Interviewer: How does a binder grip a surface where greasy side chains lie among charges of both signs? That is the problem at this site on the transcription antitermination protein NusB from Alphaproteobacteria.

The target sequence is: MPQESESQVTAKRRARPSERAAARLGAVQALYQMDLAGTDVGETLAQFSSRAAGEDFEAGQCGEADYRHLREVVDGVVREQTAIDPVVDKILDPVWPLHRLDSTVRAILRAGAYELMFMDKVPARVAISEYVDVADAFFDKDEPRFVNGVLDKLARQRRANEFA

The starting minibinder, 67 residues long, is: SLEEEIRKYLRRIKKFARKMFEKFEKAAKDNDDDDDVLEAFKREVEYYLQSAMIVLGKLLAAYIRAQ

Computed backbone of the complex, before any changes:
């Protein structure tokens, strides 16, 4: 992947790792809120977008990619949930289907599954690692390991070429 | 229940803040190139906490409407 010249860096730049991490945290928060509070996707995205549009979002200003990633994941999960949920459910223990899981764990799995199934420009191990980090930020016990196991298995099914 | 979920969410905000403070303390002690790492932590923490307060407001509004 060729590096752009220094004079072209200021025109458009890639999201920093922190901006993509923030996008993933935000996507999980958005999905969680929609699941629990019932806010519609348009209202929820406006909520997260308005924080990005103002001067208060200087971190997210680096972050056209930050908002694009967040929106892509949230819209994508909403659009593709009927494809995502059965795939995840087949990986889960039948005793613990997706709808019985903790609401935050469910949001993490849906977001991670969307990236693995539909965002092929994102390397599978990056997506897994990032959503495991999200789980680790929220949970003390075995939830990050659980997320890792589910997403790794999904990735090996859908991205086998990356796991040789 | 929604009440239980709100309580869980508050615990997660507290846990997130504690873990980020611990990472910040460690990064601040470790070396001179921390400015980029510290700025990354600051952005992630600010984004999450600002978003978390709004999410909490939405959960509380839903709880009140359900009464």

Designer: It has to cover the nonpolar patches while giving polar groups suitable partners. The binder's first helix runs past NusB's Phe138 and several aspartates, and its second past NusB's Leu25, Tyr32 and Arg51. All structures and outcomes here are computed, with none measured in a laboratory.

Interviewer: With that design as the baseline, does the binder variant Glu5Arg with Glu44Gln favour or disfavour binding?

Designer: It is predicted to disfavour binding strongly. In the baseline, Glu5 hydrogen-bonds to target Tyr32, and Glu44 rests against target Leu25. The variant cannot be placed reliably on NusB, so there are no new contacts to explain the loss.

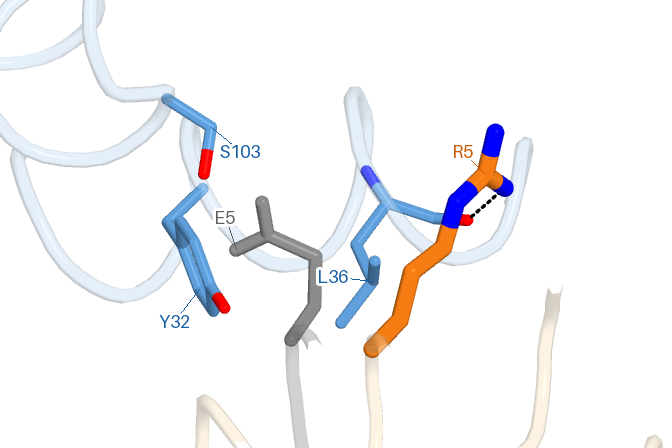
Glu5Arg near target Tyr32, Leu36 and Ser103, with the old side chain gray, the new one orange and target residues blue. Each close-up shows one of several predicted models, with close polar atoms joined by dashes; some don't hold up in repeat predictions, and the text doesn't count them.

Interviewer: What is the expected effect of Lys15His with Tyr47Ile?

Designer: It is expected to diminish binding. His15 hydrogen-bonds to the target backbone but lacks lysine's salt bridge to NusB's Asp140. Ile47 keeps target Ala22 while losing Gly26 and Arg51. Either loss could matter.

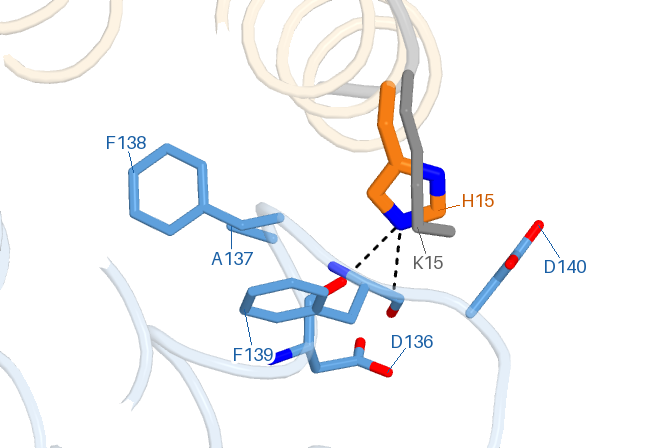
Lys15His beside target residues Asp136 through Asp140.

Interviewer: Does binding survive Phe16Leu with Tyr48Ser intact?

Designer: Yes, and it is predicted to improve, so this becomes the baseline. Leu16 still lies against target Leu25 and Phe138. Ser48 only grazes NusB, whereas tyrosine met its Gln29 and Phe138. Elsewhere, binder Tyr47 gains a hydrogen bond to the backbone of target Phe48. Removing bulky rings may let the helices settle more comfortably, though neither change is tested alone.

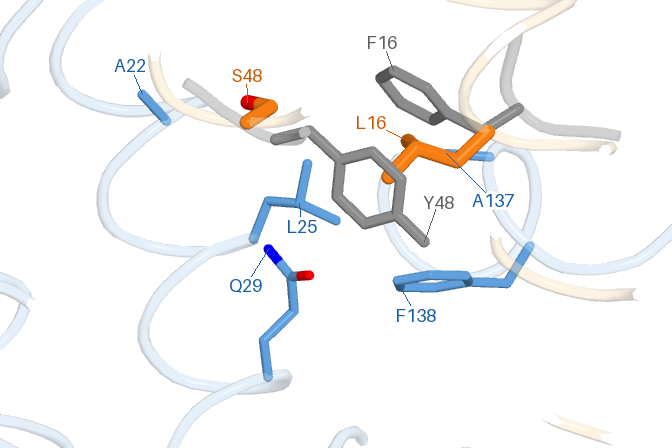
Phe16Leu and Tyr48Ser with target Leu25, Gln29 and Phe138.

Interviewer: Is binding favoured by Leu16Ile with Ser51Gly?

Designer: It is strongly disfavoured in the prediction. Ile16 trades target Leu25 for Ala137, and Gly51 retains little of serine's contact with target Phe48. Glycine and the beta-branched isoleucine both suit helices less well than the residues they replace, which may contribute.

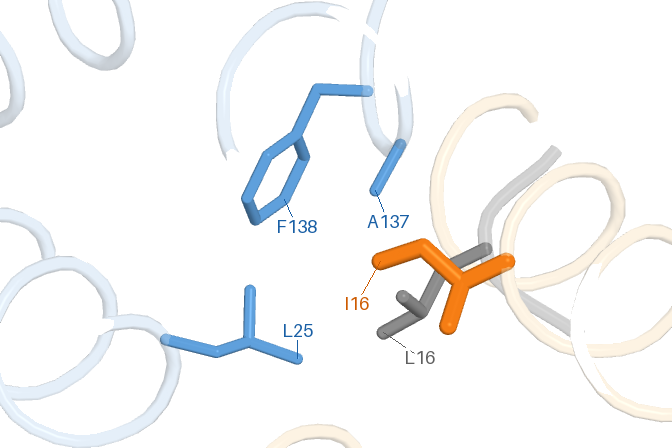
Leu16Ile among target Leu25, Ala137 and Phe138.

Interviewer: Briefly, what should Arg18Leu with Ala40Ile do?

Designer: The pair is expected to weaken binding. Arg18 only brushes target Asp140, and leucine makes no lasting contact. Position 40 stays at the fringe of target Arg16 and Ser18. These contacts explain little, although losing a positive charge near an aspartate could cost some attraction.

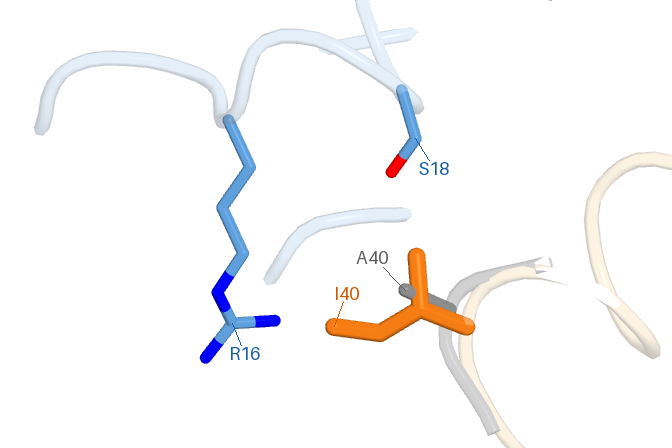
Ala40Ile near target Arg16 and Ser18.

Interviewer: Does binding hold up under Leu16His with Lys58Tyr?

Designer: No, modelled binding weakens sharply. His16 puts a polar ring against NusB's nonpolar Leu25, Ala137 and Phe138. Tyr58 replaces a salt bridge to target Glu43 with a hydrogen bond. Both touch more of the target, but perhaps with less suitable chemistry.

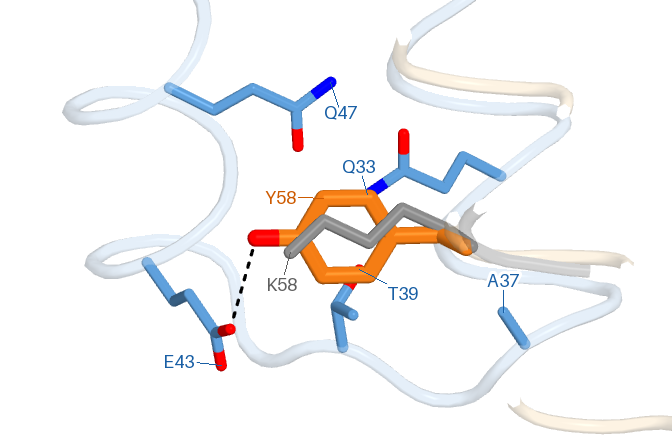
Lys58Tyr with target Gln33, Thr39, Glu43 and Gln47.

Interviewer: Which way does Leu2Trp with Ser51Asp move binding?

Designer: Predicted binding falls steeply. Leu2 hardly reaches target Leu36, while Ser51 sits against target Phe48. The variant has no dependable bound arrangement. Burying a charge beside that ring could be costly, but the tryptophan cannot be cleared of blame.

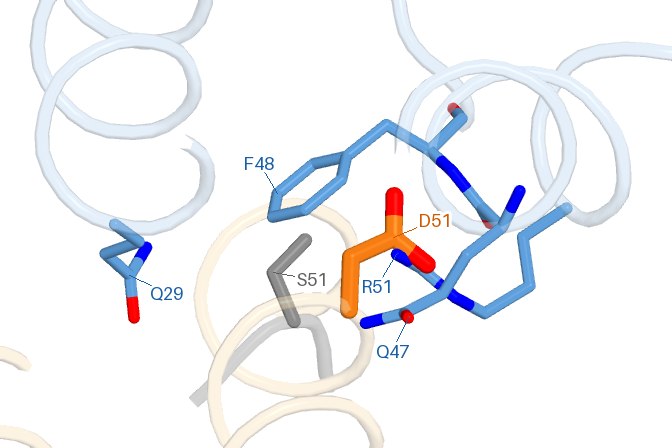
Ser51Asp laid onto the earlier design's pose, near target Gln29, Phe48 and Arg51.

Interviewer: What effect is expected from Arg12Lys with Phe41Val?

Designer: It is expected to enhance binding, and both changes join the baseline. Lys12 keeps the salt bridge to NusB's Asp102 and the packing against its Phe138 and Phe139, and adds packing and a hydrogen bond at its Thr104. The slimmer cation may fit better there. Position 41 makes no persistent target contact either way, but could act through the binder's own fold.

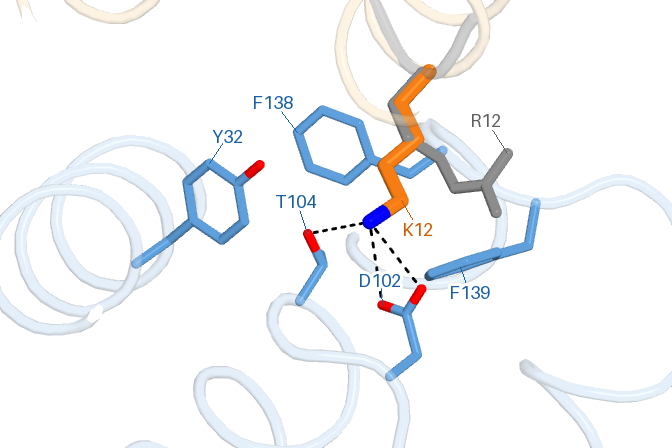
Arg12Lys among target Asp102, Thr104, Phe138 and Phe139.

Interviewer: Does binding come through Tyr9Phe with Glu44Tyr intact?

Designer: No, it is predicted to weaken greatly. Phe9 keeps target Tyr32 but lacks the hydroxyl, and the hydrogen bond to target Gln29 disappears. Tyr44 meets NusB's Ala21, Ala22 and Leu25 instead of Ser18. The missing bond, the added bulk or the lost charge could be responsible.

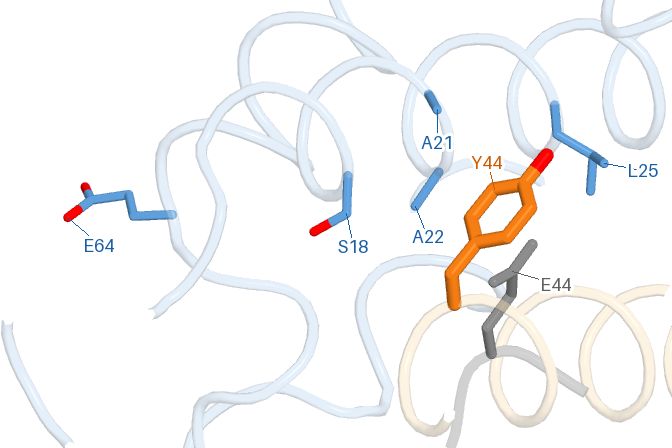
Glu44Tyr with target Ser18, Ala21, Ala22 and Leu25.

Interviewer: Does Asp36Glu with Gln50Ala favour or disfavour binding?

Designer: It does neither in the prediction, so the baseline stays. The longer Glu36 forms a salt bridge with target Arg16, which aspartate scarcely reaches, while position 50 has no stable partner before or after. Water may compete for such a peripheral charge pair, leaving little net gain.

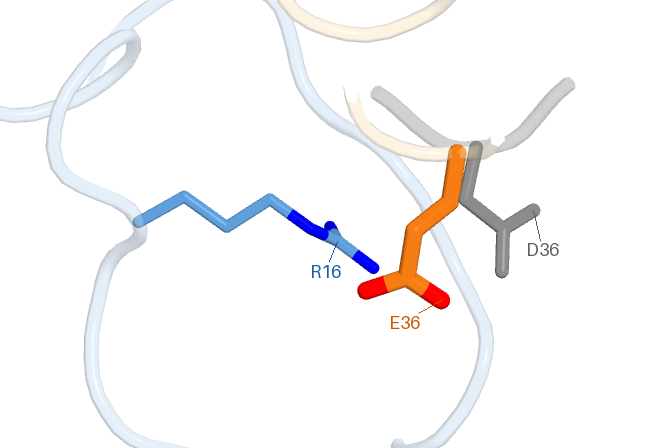
Asp36Glu beside target Arg16.

Interviewer: What is the short answer for Glu46Ile with Tyr47Phe?

Designer: Binding is expected to diminish. Phe47 loses the hydrogen bond to the backbone of target Phe48 and moves from NusB's Glu64 and Ala65 toward its Ala22, Gly26 and Arg51. Binder Arg43 also loses its contacts. Position 46 stays clear of the target, though an indirect effect is possible.

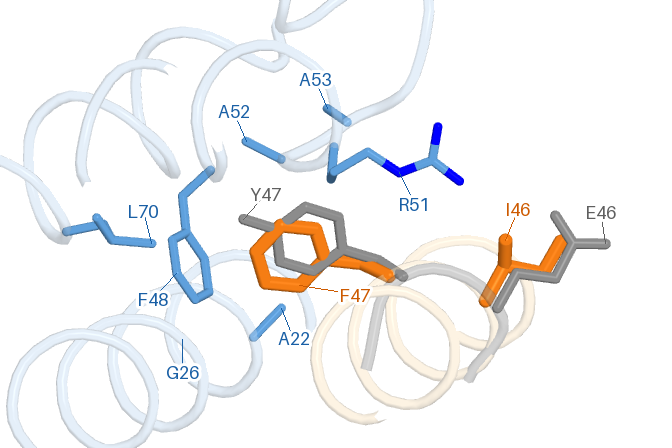
Tyr47Phe and Glu46Ile with target Ala22, Gly26, Phe48 and Arg51.

Interviewer: Does binding withstand Glu44Leu with Ser48Lys?

Designer: No, computed binding is much weaker. Leu44 only skims target Ser18, where glutamate packed, and Lys48 presses against target Leu25. A long, charged side chain may be unwelcome on that nonpolar surface, and losing the glutamate may also hurt.

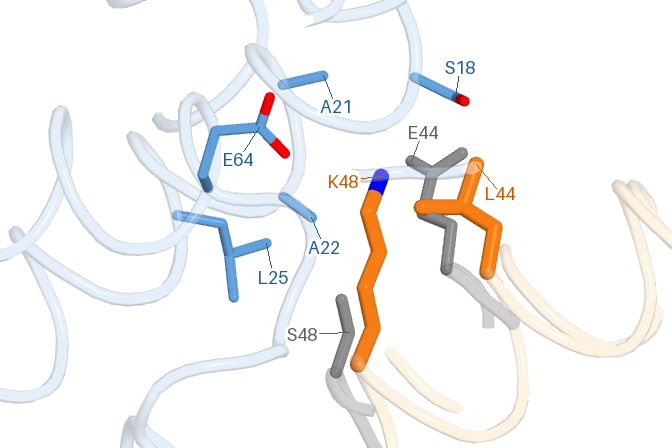
Glu44Leu and Ser48Lys near target Ser18, Ala22 and Leu25.

Interviewer: Does Ala40Ser with Ile54Asp help or hinder binding?

Designer: Neither, as modelled, and the pair is not kept. Ser40 remains marginal, like alanine. Asp54 exchanges packing against target Gln47 for a salt bridge to target Arg51, which may be a roughly even trade.

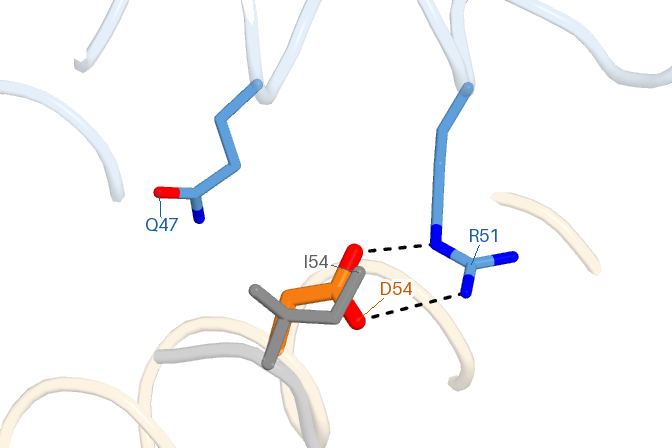
Ile54Asp beside target Gln47 and Arg51.

Interviewer: What should I expect from Tyr9Arg with Lys58Arg?

Designer: A large drop in predicted binding. Arg9 still hydrogen-bonds to target Gln29 and touches target Tyr32, and Arg58 gains a salt bridge to target Glu43, so the local contacts do not explain it. Elsewhere, hydrogen bonds from Lys12 to target Thr104 and from Leu16 to target Ala137 vanish, suggesting that the first helix shifts.

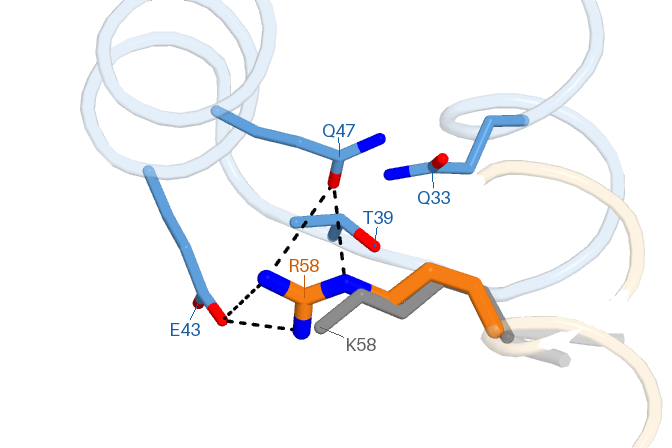
Lys58Arg with target Gln33, Glu43 and Gln47.

Interviewer: Does binding survive Glu5Leu with Leu16Phe?

Designer: No, it is predicted to weaken severely, and no trustworthy complex emerges. In the baseline, Glu5 hydrogen-bonds to target Ser103 and Leu16 leans on target Phe138. The starting design accommodates Phe16, which casts suspicion on Glu5Leu, although the surroundings now differ.

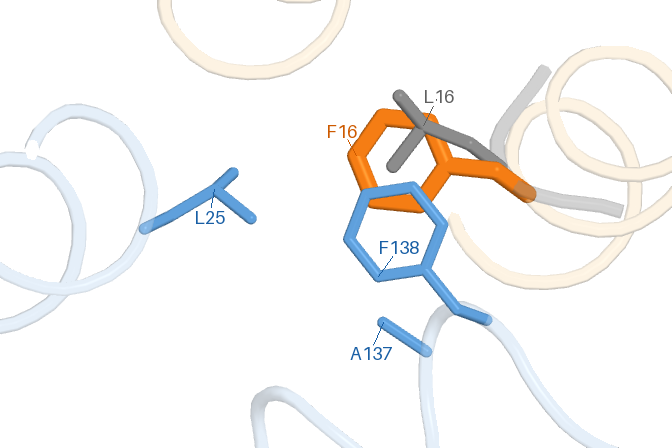
Leu16Phe near target Leu25, Ala137 and Phe138.

Interviewer: Is Glu44Leu with Ile54Asp favourable or unfavourable?

Designer: Very unfavourable for predicted binding. The old residues touch NusB's Ser18 and Gln47, respectively, but the variant's placement is too uncertain to assign contacts. Ile54Asp is tolerated alongside Ala40Ser, whereas Glu44Leu also fares badly with Ser48Lys, so Glu44Leu is the likelier cause.

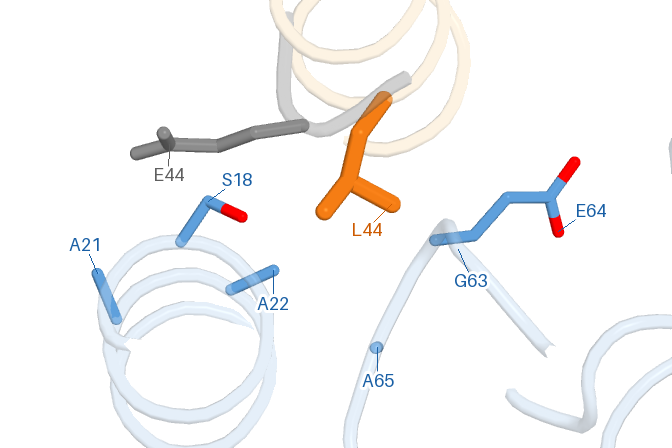
Glu44Leu laid onto the earlier design's pose, near target Ser18, Ala22 and Glu64.

Interviewer: What is the expected effect of Arg43Leu with Ala62Gln?

Designer: It is expected to reduce binding. Arg43 lies along the target loop at Gly63 and Glu64, and leucine loses that contact. Gln62 touches target Ala37 just as alanine does. Losing the loop is the more visible explanation, though the changes are not separated.

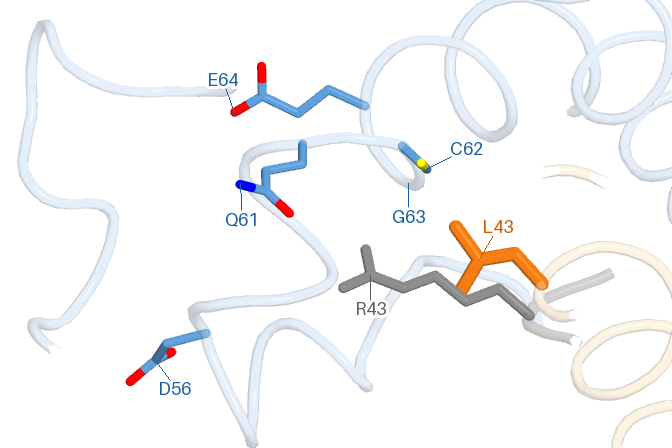
Arg43Leu near target Cys62, Gly63 and Glu64.

Interviewer: Does binding stay intact with Tyr47Phe and Ile54Asp?

Designer: Yes, it is predicted to be about the same, and the baseline stands. Phe47 gives up its hydrogen bond but nestles among target residues including Ala22, Phe48 and Leu70, while Asp54 again pairs with target Arg51. The hydroxyl therefore seems dispensable here. Either Asp54 compensates, or Glu46Ile contributes to the earlier loss.

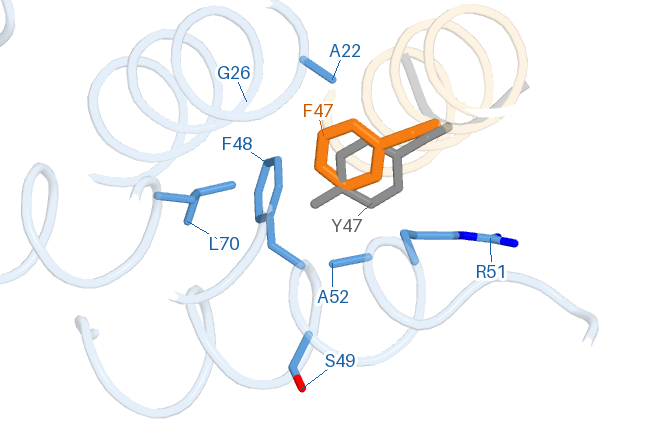
Tyr47Phe among target Ala22, Phe48, Arg51 and Leu70.

Interviewer: Which design comes out best overall?

Designer: The one carrying Phe16Leu, Tyr48Ser, Arg12Lys and Phe41Val, which is predicted to bind far better than the start.

Its sequence is: SLEEEIRKYLRKIKKLARKMFEKFEKAAKDNDDDDDVLEAVKREVEYSLQSAMIVLGKLLAAYIRAQ

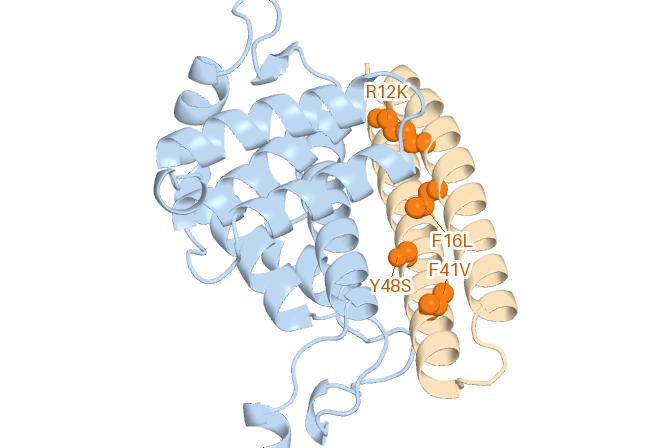
The whole final complex, with the target pale blue, the binder pale orange and side chains that differ from the start as orange spheres.

Interviewer: What does this target want from a binder?

Designer: Since the changes come in pairs, preferences at single positions are inferences. On the first helix, the predictions favour lysines at 8, 12, 15 and 19, facing NusB's Asp102, Asp140 and Asp136. They favour leucine at 16 against target Phe138, tyrosine at 9 for target Gln29 and Tyr32, and glutamate at 5 near target Leu36 and Ser103.

On the second helix, they favour Arg43 along the target loop, Glu44 by target Ser18, an aromatic ring at 47, and small serines at 48 and 51. Binder Val55, Leu59 and Ala62 supply nonpolar cover for NusB's Tyr32, Leu36 and Ala37, while Lys58 lies against its Gln33 and Gln47. Position 54 appears to accept isoleucine or aspartate.

The predictions argue against replacing the binder's Glu5, Tyr9 or Glu44, putting histidine or isoleucine at 16, adding bulk at 48 or 58, or using glycine or aspartate at 51. They also give no reason to chase extra salt bridges at the expense of the existing fit.